# Nanobody mutations against a Colletotrichum AvrLm4-7 domain protein

The target was an avirulence effector AvrLm4-7 domain-containing protein from the fungus Colletotrichum, and the binder was a 115-residue nanobody. All structures and binding outcomes here were computed, not measured.

Target sequence, possibly one domain of the protein: MKFSATAALALALSITSVLGQEVQVLKQGSPTCTGNYFKMMNLNRKWMIHAMVPDVDAIPDICGGLWDNLKKFPICTPNMDAGCENKWEGIMTWRFATLGACNEGMVHAAWWEATRNKFGPLKCTSKKRM

Starting nanobody: QLQLVESGGGLVQAGGSMRLSCAASRNVDILLAGWHRQAPGKQRELVAKIYGDYIKYADSVKGRFTISRDNTKNTVYLQMNSLKVEDTAVYYCAAVGLPSLELYWGQGTQVTVSS

Predicted structure:
Amino acid sequence: MKFSATAALALALSITSVLGQEVQVLKQGSPTCTGNYFKMMNLNRKWMIHAMVPDVDAIPDICGGLWDNLKKFPICTPNMDAGCENKWEGIMTWRFATLGACNEGMVHAAWWEATRNKFGPLKCTSKKRM
Amino acid sequence: QLQLVESGGGLVQAGGSMRLSCAASRNVDILLAGWHRQAPGKQRELVAKIYGDYIKYADSVKGRFTISRDNTKNTVYLQMNSLKVEDTAVYYCAAVGLPSLELYWGQGTQVTVSS
Repeated sequence: MKFSATAALALALSITSVLGQEVQVLKQGSPTCTGNYFKMMNLNRKWMIHAMVPDVDAIPDICGGLWDNLKKFPICTPNMDAGCENKWEGIMTWRFATLGACNEGMVHAAWWEATRNKFGPLKCTSKKRM
Repeated sequence: QLQLVESGGGLVQAGGSMRLSCAASRNVDILLAGWHRQAPGKQRELVAKIYGDYIKYADSVKGRFTISRDNTKNTVYLQMNSLKVEDTAVYYCAAVGLPSLELYWGQGTQVTVSS
């Protein structure tokens, strides 16, 4: 079995994403991403992405692209608490809840298609509720 | 918690210069900082913001105003040159700190440009 670089990176980010450490990546120019499980038996995931988008006027178009590309993965269809907005002066927040089968690769792909990683690639981490 | 304190405002003649300062009350890791202003009867508007090496100015102040920061003093500056009467406003500094991503506003400082 090959150990992929993506899996190793996700594991490393999972270790460093607890508390406020995830937002230190924002200062370094990389977005933050968590996809934490919730509800009994990890049936749902809450996704929370923050990125620095210095040109605030671009955020509505970026948000539209994010939703359009996420829709290409039906298992990732948002079912509640969905939003994509400018929190303040370029801190873009993209949040949504999905079924647990929506995975990091799907969210990474939607991000890449919408942004071409202009604001950095996503390296999502997650915690499971047991 | 974190407090932002503006200083440097006051009265100045058109064509003159003024430097505003915004100091954080404690050592904090500032992600994004900026200056907004509000003239009487108008909505608050962005004047300048700074995020790492990225800087943006409002069109009305480009070439006349310069934002900078001194990380050793947790201070953000707005150098205002070639001031015009229409620059008259209350100037507010604002910052987002890490790790909380909380937004903080200063109390504002009055800048009055007389002809």

The site included target strand residues Thr32, Met48, His50 to Met52, Lys87, Trp88 and Ile91, and loop residues Lys27 to Pro31, Pro54, Glu89 and Gly90. Numbering runs sequentially along each chain, without an antibody scheme. Each mutant was made from and compared with the best design so far, called the reference.

## 1. Asp29 to Thr

Binder Asp29, in CDR1, formed a salt bridge with target Lys27. The Thr mutant was predicted to bind about as strongly as the reference and was not kept. Thr29 found no stable partner and the pose shifted, so new contacts elsewhere may have offset the lost bridge.

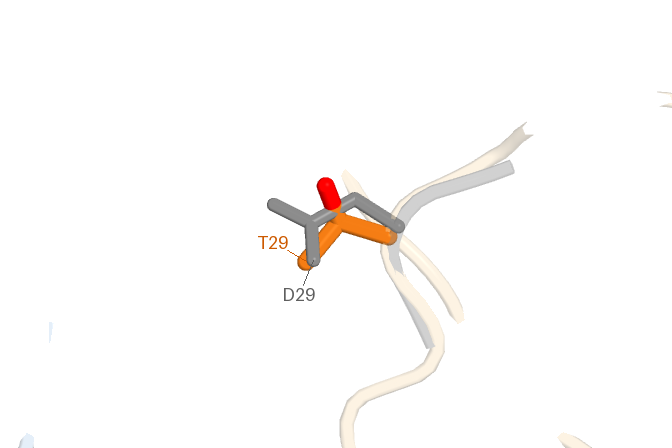
Asp29 to Thr, with the old binder overlaid on the new pose, the old side chain gray and the new one orange; target residues, blue in close-ups, were too distant to draw here. These views use one predicted model apiece and draw its polar contacts as dashes; the text goes by what most predictions agree on, which may be fewer bonds.

## 2. Leu32 to Ala

Binder Leu32, in CDR1, lay against target Met52, Trp88, Glu89 and Ile91. Once Ala was introduced, predicted binding became far tighter, and this mutant became the reference. Ala32 still touched Trp88 and Ile91. In the shifted pose, binder His36 moved its hydrogen bond from target Glu89 to Trp88, and binder Tyr51 gained one to target His50. Removing bulk probably let the nanobody settle better around Trp88.

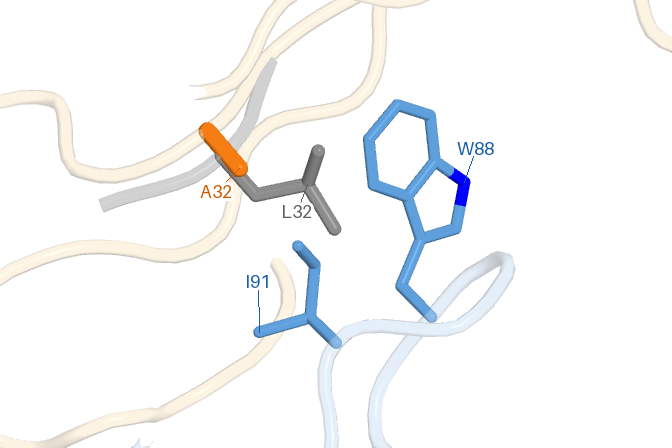
Leu32 to Ala beside target Trp88 and Ile91, with the old binder overlaid on the new pose.

## 3. Leu101 to Gly

Binder Leu101, in CDR3, contacted target Met48, His50 and Thr93. Predicted affinity with Gly was improved, and the mutation was kept. Gly101 only grazed target His50 and Lys87, but binder Pro99 gained a backbone hydrogen bond to His50. Glycine's small size and flexibility may have let the loop approach that strand.

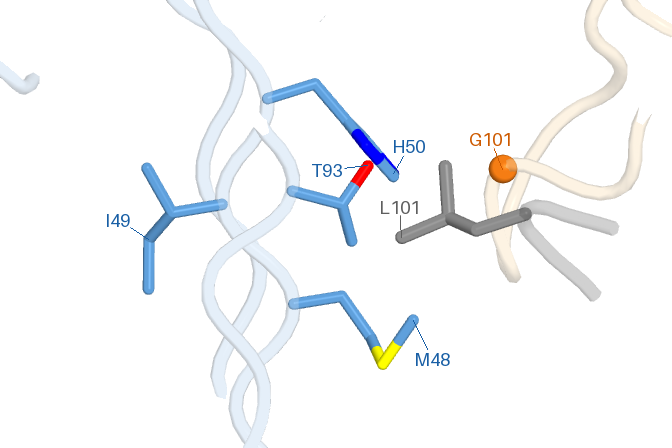
Leu101 to Gly with target Met48, Ile49, His50 and Thr93.

## 4. Ser100 to Asp

Binder Ser100, in CDR3, brushed target Met48, His50, Lys87 and Thr93. Asp was predicted to leave complex formation essentially unaffected, so the reference stood. Asp100 remained peripheral, making no salt bridge with nearby Lys87.

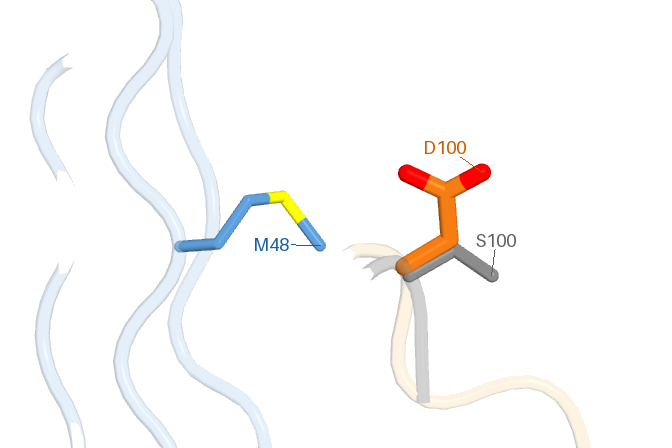
Ser100 to Asp near target Met48.

## 5. Ala32 to Val and Gly34 to Asp

In the binder's CDR1, Ala32 contacted target Trp88 and Ile91, while Gly34 just reached Trp88. The double mutant was predicted to be a far weaker binder and was dropped. Val32 kept the same partners, whereas Asp34 pressed against Trp88 and brought negative charge near target Glu89. Crowding and repulsion were both plausible, but neither mutation was tested alone.

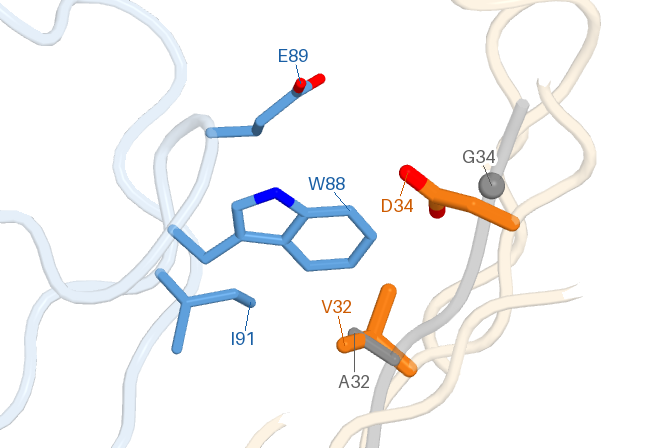
Ala32 to Val and Gly34 to Asp with target Trp88, Glu89 and Ile91.

## 6. Ala32 to Tyr

Binder Ala32 offered only a methyl group to target Trp88 and Ile91. Once Tyr replaced it, modelled binding became far weaker, so Ala stayed. Tyr32 also reached target Glu89, but binder Leu46 lost contact with Glu89, and binder Lys49 with target Met52 and Trp88. As with Leu, bulk here seemed to spoil the surrounding fit.

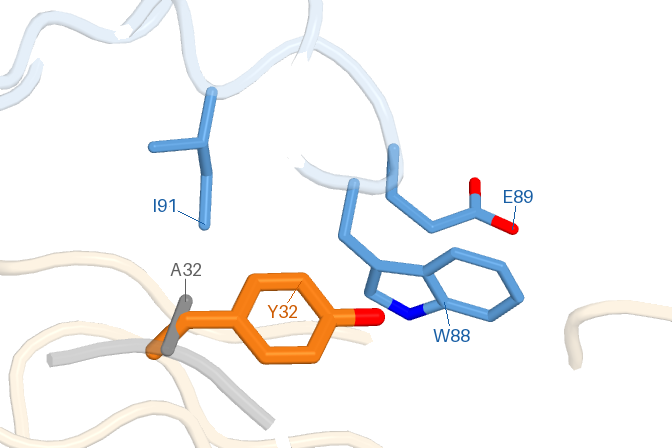
Ala32 to Tyr with target Trp88, Glu89 and Ile91.

## 7. Tyr51 to Ala

Binder Tyr51, in CDR2, rested against target Gly29, Ser30, Ala51, Met52 and Ile91, and hydrogen-bonded to the backbone of Ser30 and His50. Predicted affinity with Ala was compromised, so Tyr stayed. The alanine touched only Met52, and the pose shifted, suggesting that the large ring had anchored this region.

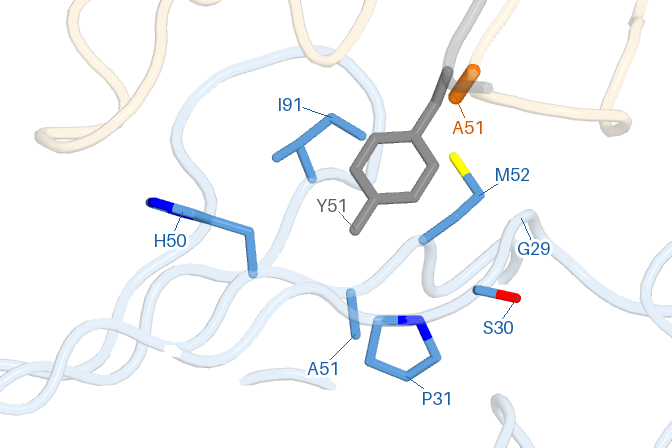
Tyr51 to Ala with target Gly29 to Pro31, His50 to Met52, and Ile91.

## 8. Tyr54 to Trp

Binder Tyr54, in CDR2, contacted target Lys27, Met52 and Pro54. Trp was predicted to disfavor complex formation and was not kept. Trp54 retained Met52 and Pro54 but lost Lys27, perhaps because the broader ring fitted less well beside that loop.

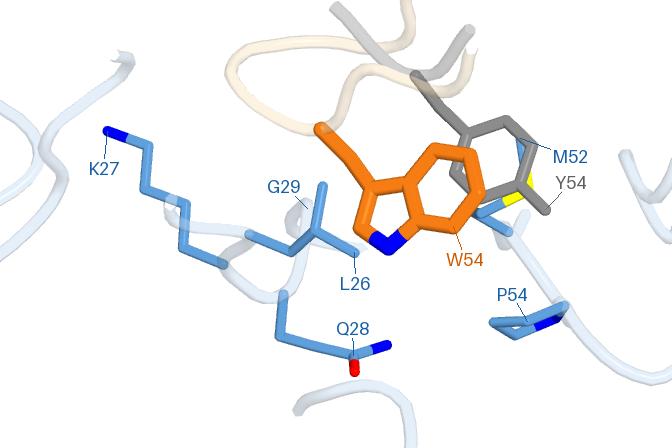
Tyr54 to Trp with target Leu26 to Gly29, Met52 and Pro54.

## 9. Ala33 to Trp and Pro99 to Asp

Binder Ala33, in CDR1, grazed target Trp88, and binder Pro99, in CDR3, made a backbone hydrogen bond to target His50. The double mutant was the stronger predicted binder and became the reference.

Both new residues made only faint contacts, Trp33 with target Trp88 and Asp99 with target Thr34, Asn36 and Met48. Binder Leu98 now supplied the backbone bond to His50 and touched target Thr32, while binder Ala32 lost its packing. The benefit may have been indirect, through loop rearrangement, and could not be assigned to either mutation.

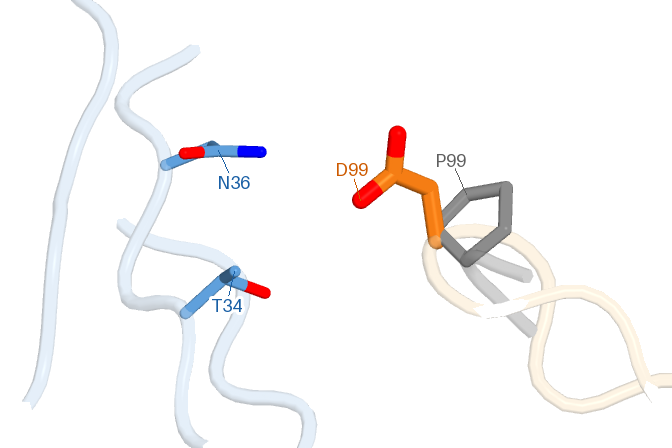
Pro99 to Asp near target Thr34 and Asn36.

## 10. Gly34 to Val

Binder Gly34 lightly touched target Trp88. With Val in place, predicted binding became far weaker, so Gly stayed. Val34 leaned on Trp88, while binder His36 switched its hydrogen bond from Trp88 to target Glu89, and binder Leu46 and Lys49 lost contacts. The branched side chain probably occupied space that Trp88 needed.

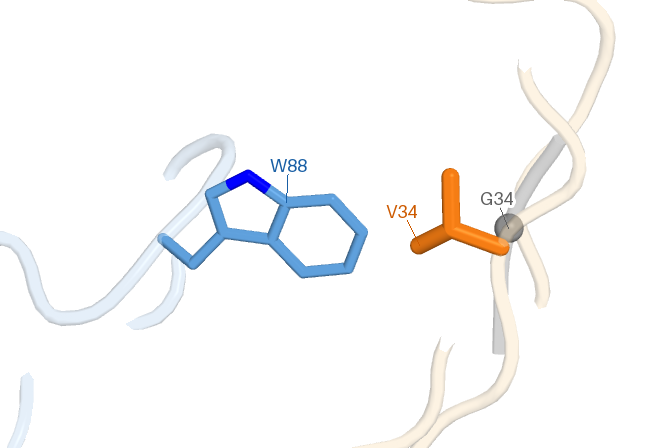
Gly34 to Val beside target Trp88.

## 11. Lys49 to Arg

Binder Lys49, in CDR2, lay along target Trp88 and Glu89 and hydrogen-bonded to the Glu89 backbone. Computed affinity with Arg was essentially unaltered, and the reference stood. Arg49 kept that bond and the Trp88 contact while reaching target Met52. Either long, positive side chain apparently suited this acidic neighborhood.

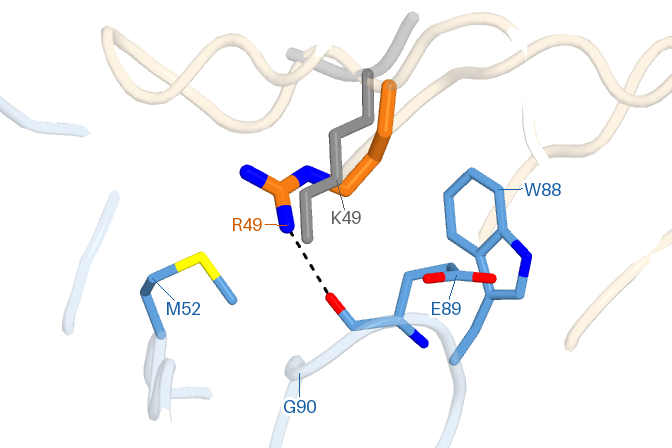
Lys49 to Arg with target Met52, Trp88, Glu89 and Gly90.

## 12. Tyr51 to Trp

Binder Tyr51 contacted target Gly29, Ala51, Met52 and Ile91 and still bonded to the Ser30 and His50 backbone. Trp was predicted to leave complex formation about the same and was not adopted. Trp51 lost both hydrogen bonds but covered target His50 to Met52 and Ile91. Together with the Ala mutant, this suggested that broad aromatic packing mattered more than those particular bonds.

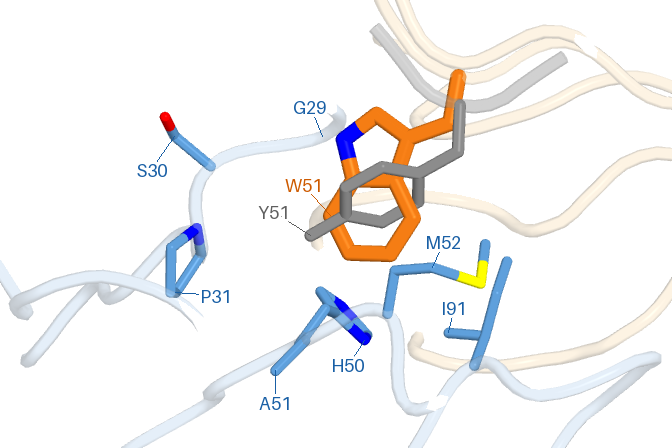
Tyr51 to Trp with target Gly29 to Pro31, His50 to Met52, and Ile91.

## 13. Asp53 to Leu

Binder Asp53, in CDR2, skimmed target Lys27 and Gln28. The Leu mutant was predicted to be neither stronger nor weaker, so Asp stayed. Leu53 merely brushed target Leu26 and Lys27, probably too loosely for its chemistry to matter.

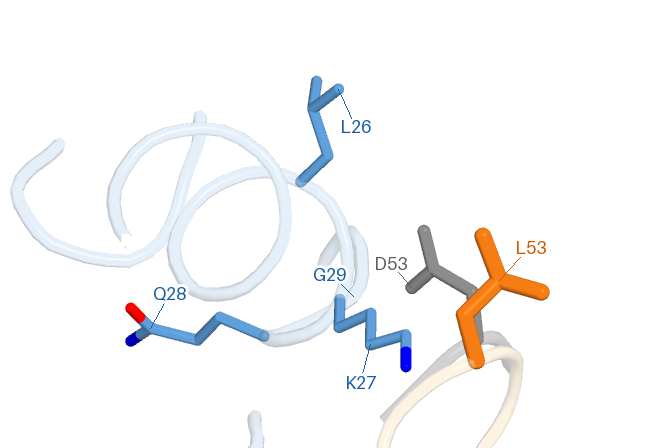
Asp53 to Leu near target Leu26 to Gly29.

## 14. Leu98 to Phe and Gly101 to Ala

In the binder's CDR3, Leu98 touched target Thr32 and made a backbone hydrogen bond to target His50, while Gly101 made one to target Lys87. Once both were mutated, predicted binding became far weaker, and neither mutation was kept. Those interactions survived, Ala101 reached target Met48, and neighboring binder residues gained hydrogen bonds. The contacts did not explain the loss or show which mutation caused it.

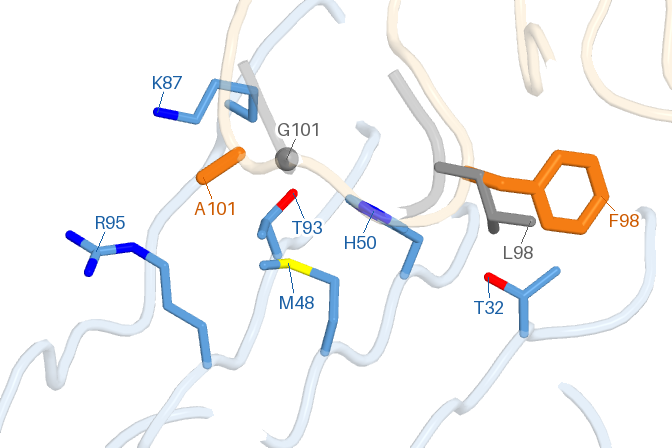
Leu98 to Phe and Gly101 to Ala with target Thr32, Met48, His50, Lys87, Thr93 and Arg95.

## 15. Gly101 to Ile

Binder Gly101 held target Lys87 through a backbone hydrogen bond. Predicted affinity with Ile was severely compromised, so Gly stayed. Ile101 kept the bond and reached target Arg95, leaving no obvious cause among the contacts. Since Leu had also ranked below Gly, the loop may have needed a conformation that glycine adopts more easily.

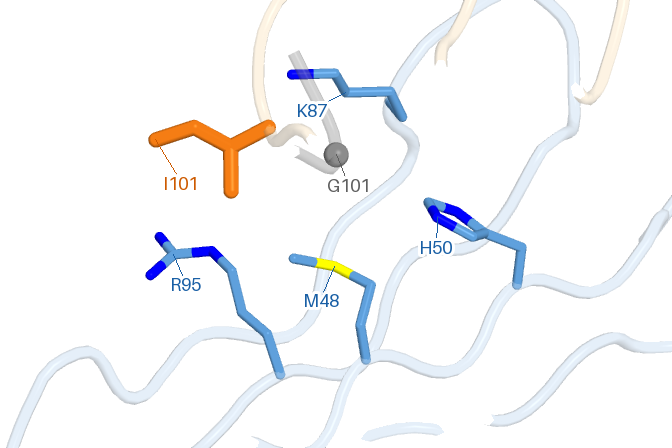
Gly101 to Ile with target Met48, His50, Lys87 and Arg95.

## 16. Gly34 to Ala

Binder Gly34 sat just within reach of target Trp88. Ala was predicted to strongly disfavor complex formation and was rejected. Its methyl group met Trp88 and, as with Val, binder His36 redirected its hydrogen bond to target Glu89 while binder Leu46 lost that residue. Even one added carbon appeared to crowd the site.

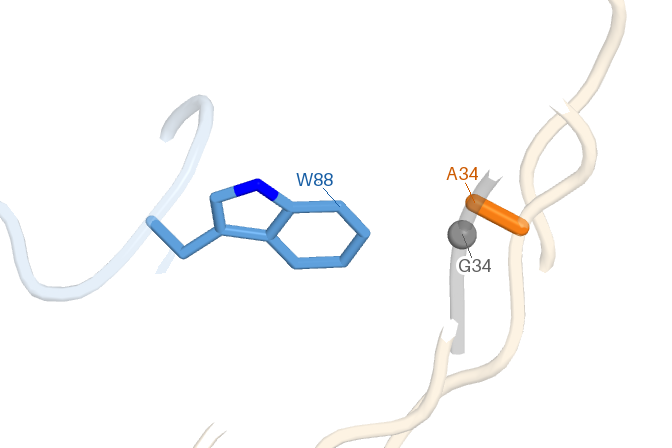
Gly34 to Ala beside target Trp88.

## The final design and what the predictions favored

Mutant 9 was best overall, with far stronger predicted binding than the start. It carried Leu32 to Ala, Ala33 to Trp, Pro99 to Asp and Leu101 to Gly.

Final nanobody: QLQLVESGGGLVQAGGSMRLSCAASRNVDILAWGWHRQAPGKQRELVAKIYGDYIKYADSVKGRFTISRDNTKNTVYLQMNSLKVEDTAVYYCAAVGLDSGELYWGQGTQVTVSS

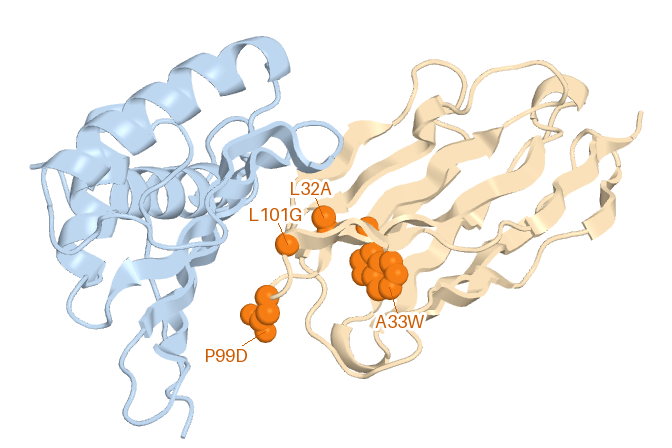
The final complex, with the target pale blue, the binder pale orange and side chains differing from the start as orange spheres.

The predictions favored a binder that surrounded target Trp88 without crowding it. Binder His36, Lys49, Ala94, Val96 and Leu103 contacted that residue, while Ala32 and Gly34 apparently left it room. Position 49 accepted either Lys or Arg beside target Glu89. The other Trp88 contacts were never mutated, nor were binder Leu31 and Leu46, which added packing nearby.

Around target Met52, the predictions favored a large aromatic at binder position 51 and Tyr over Trp at 54. In CDR3, they favored Gly101, in a loop making backbone hydrogen bonds to target His50 and Lys87. Binder Trp33 and Asp99 were supported only as a pair, and positions 29, 53 and 100 tolerated the mutations tried.

The binder changes to avoid were bulk at 32 or 101, any of the tested side chains at 34, and loss of the ring at 51. Against this target, extra contacts from a larger side chain often came with weaker predicted binding.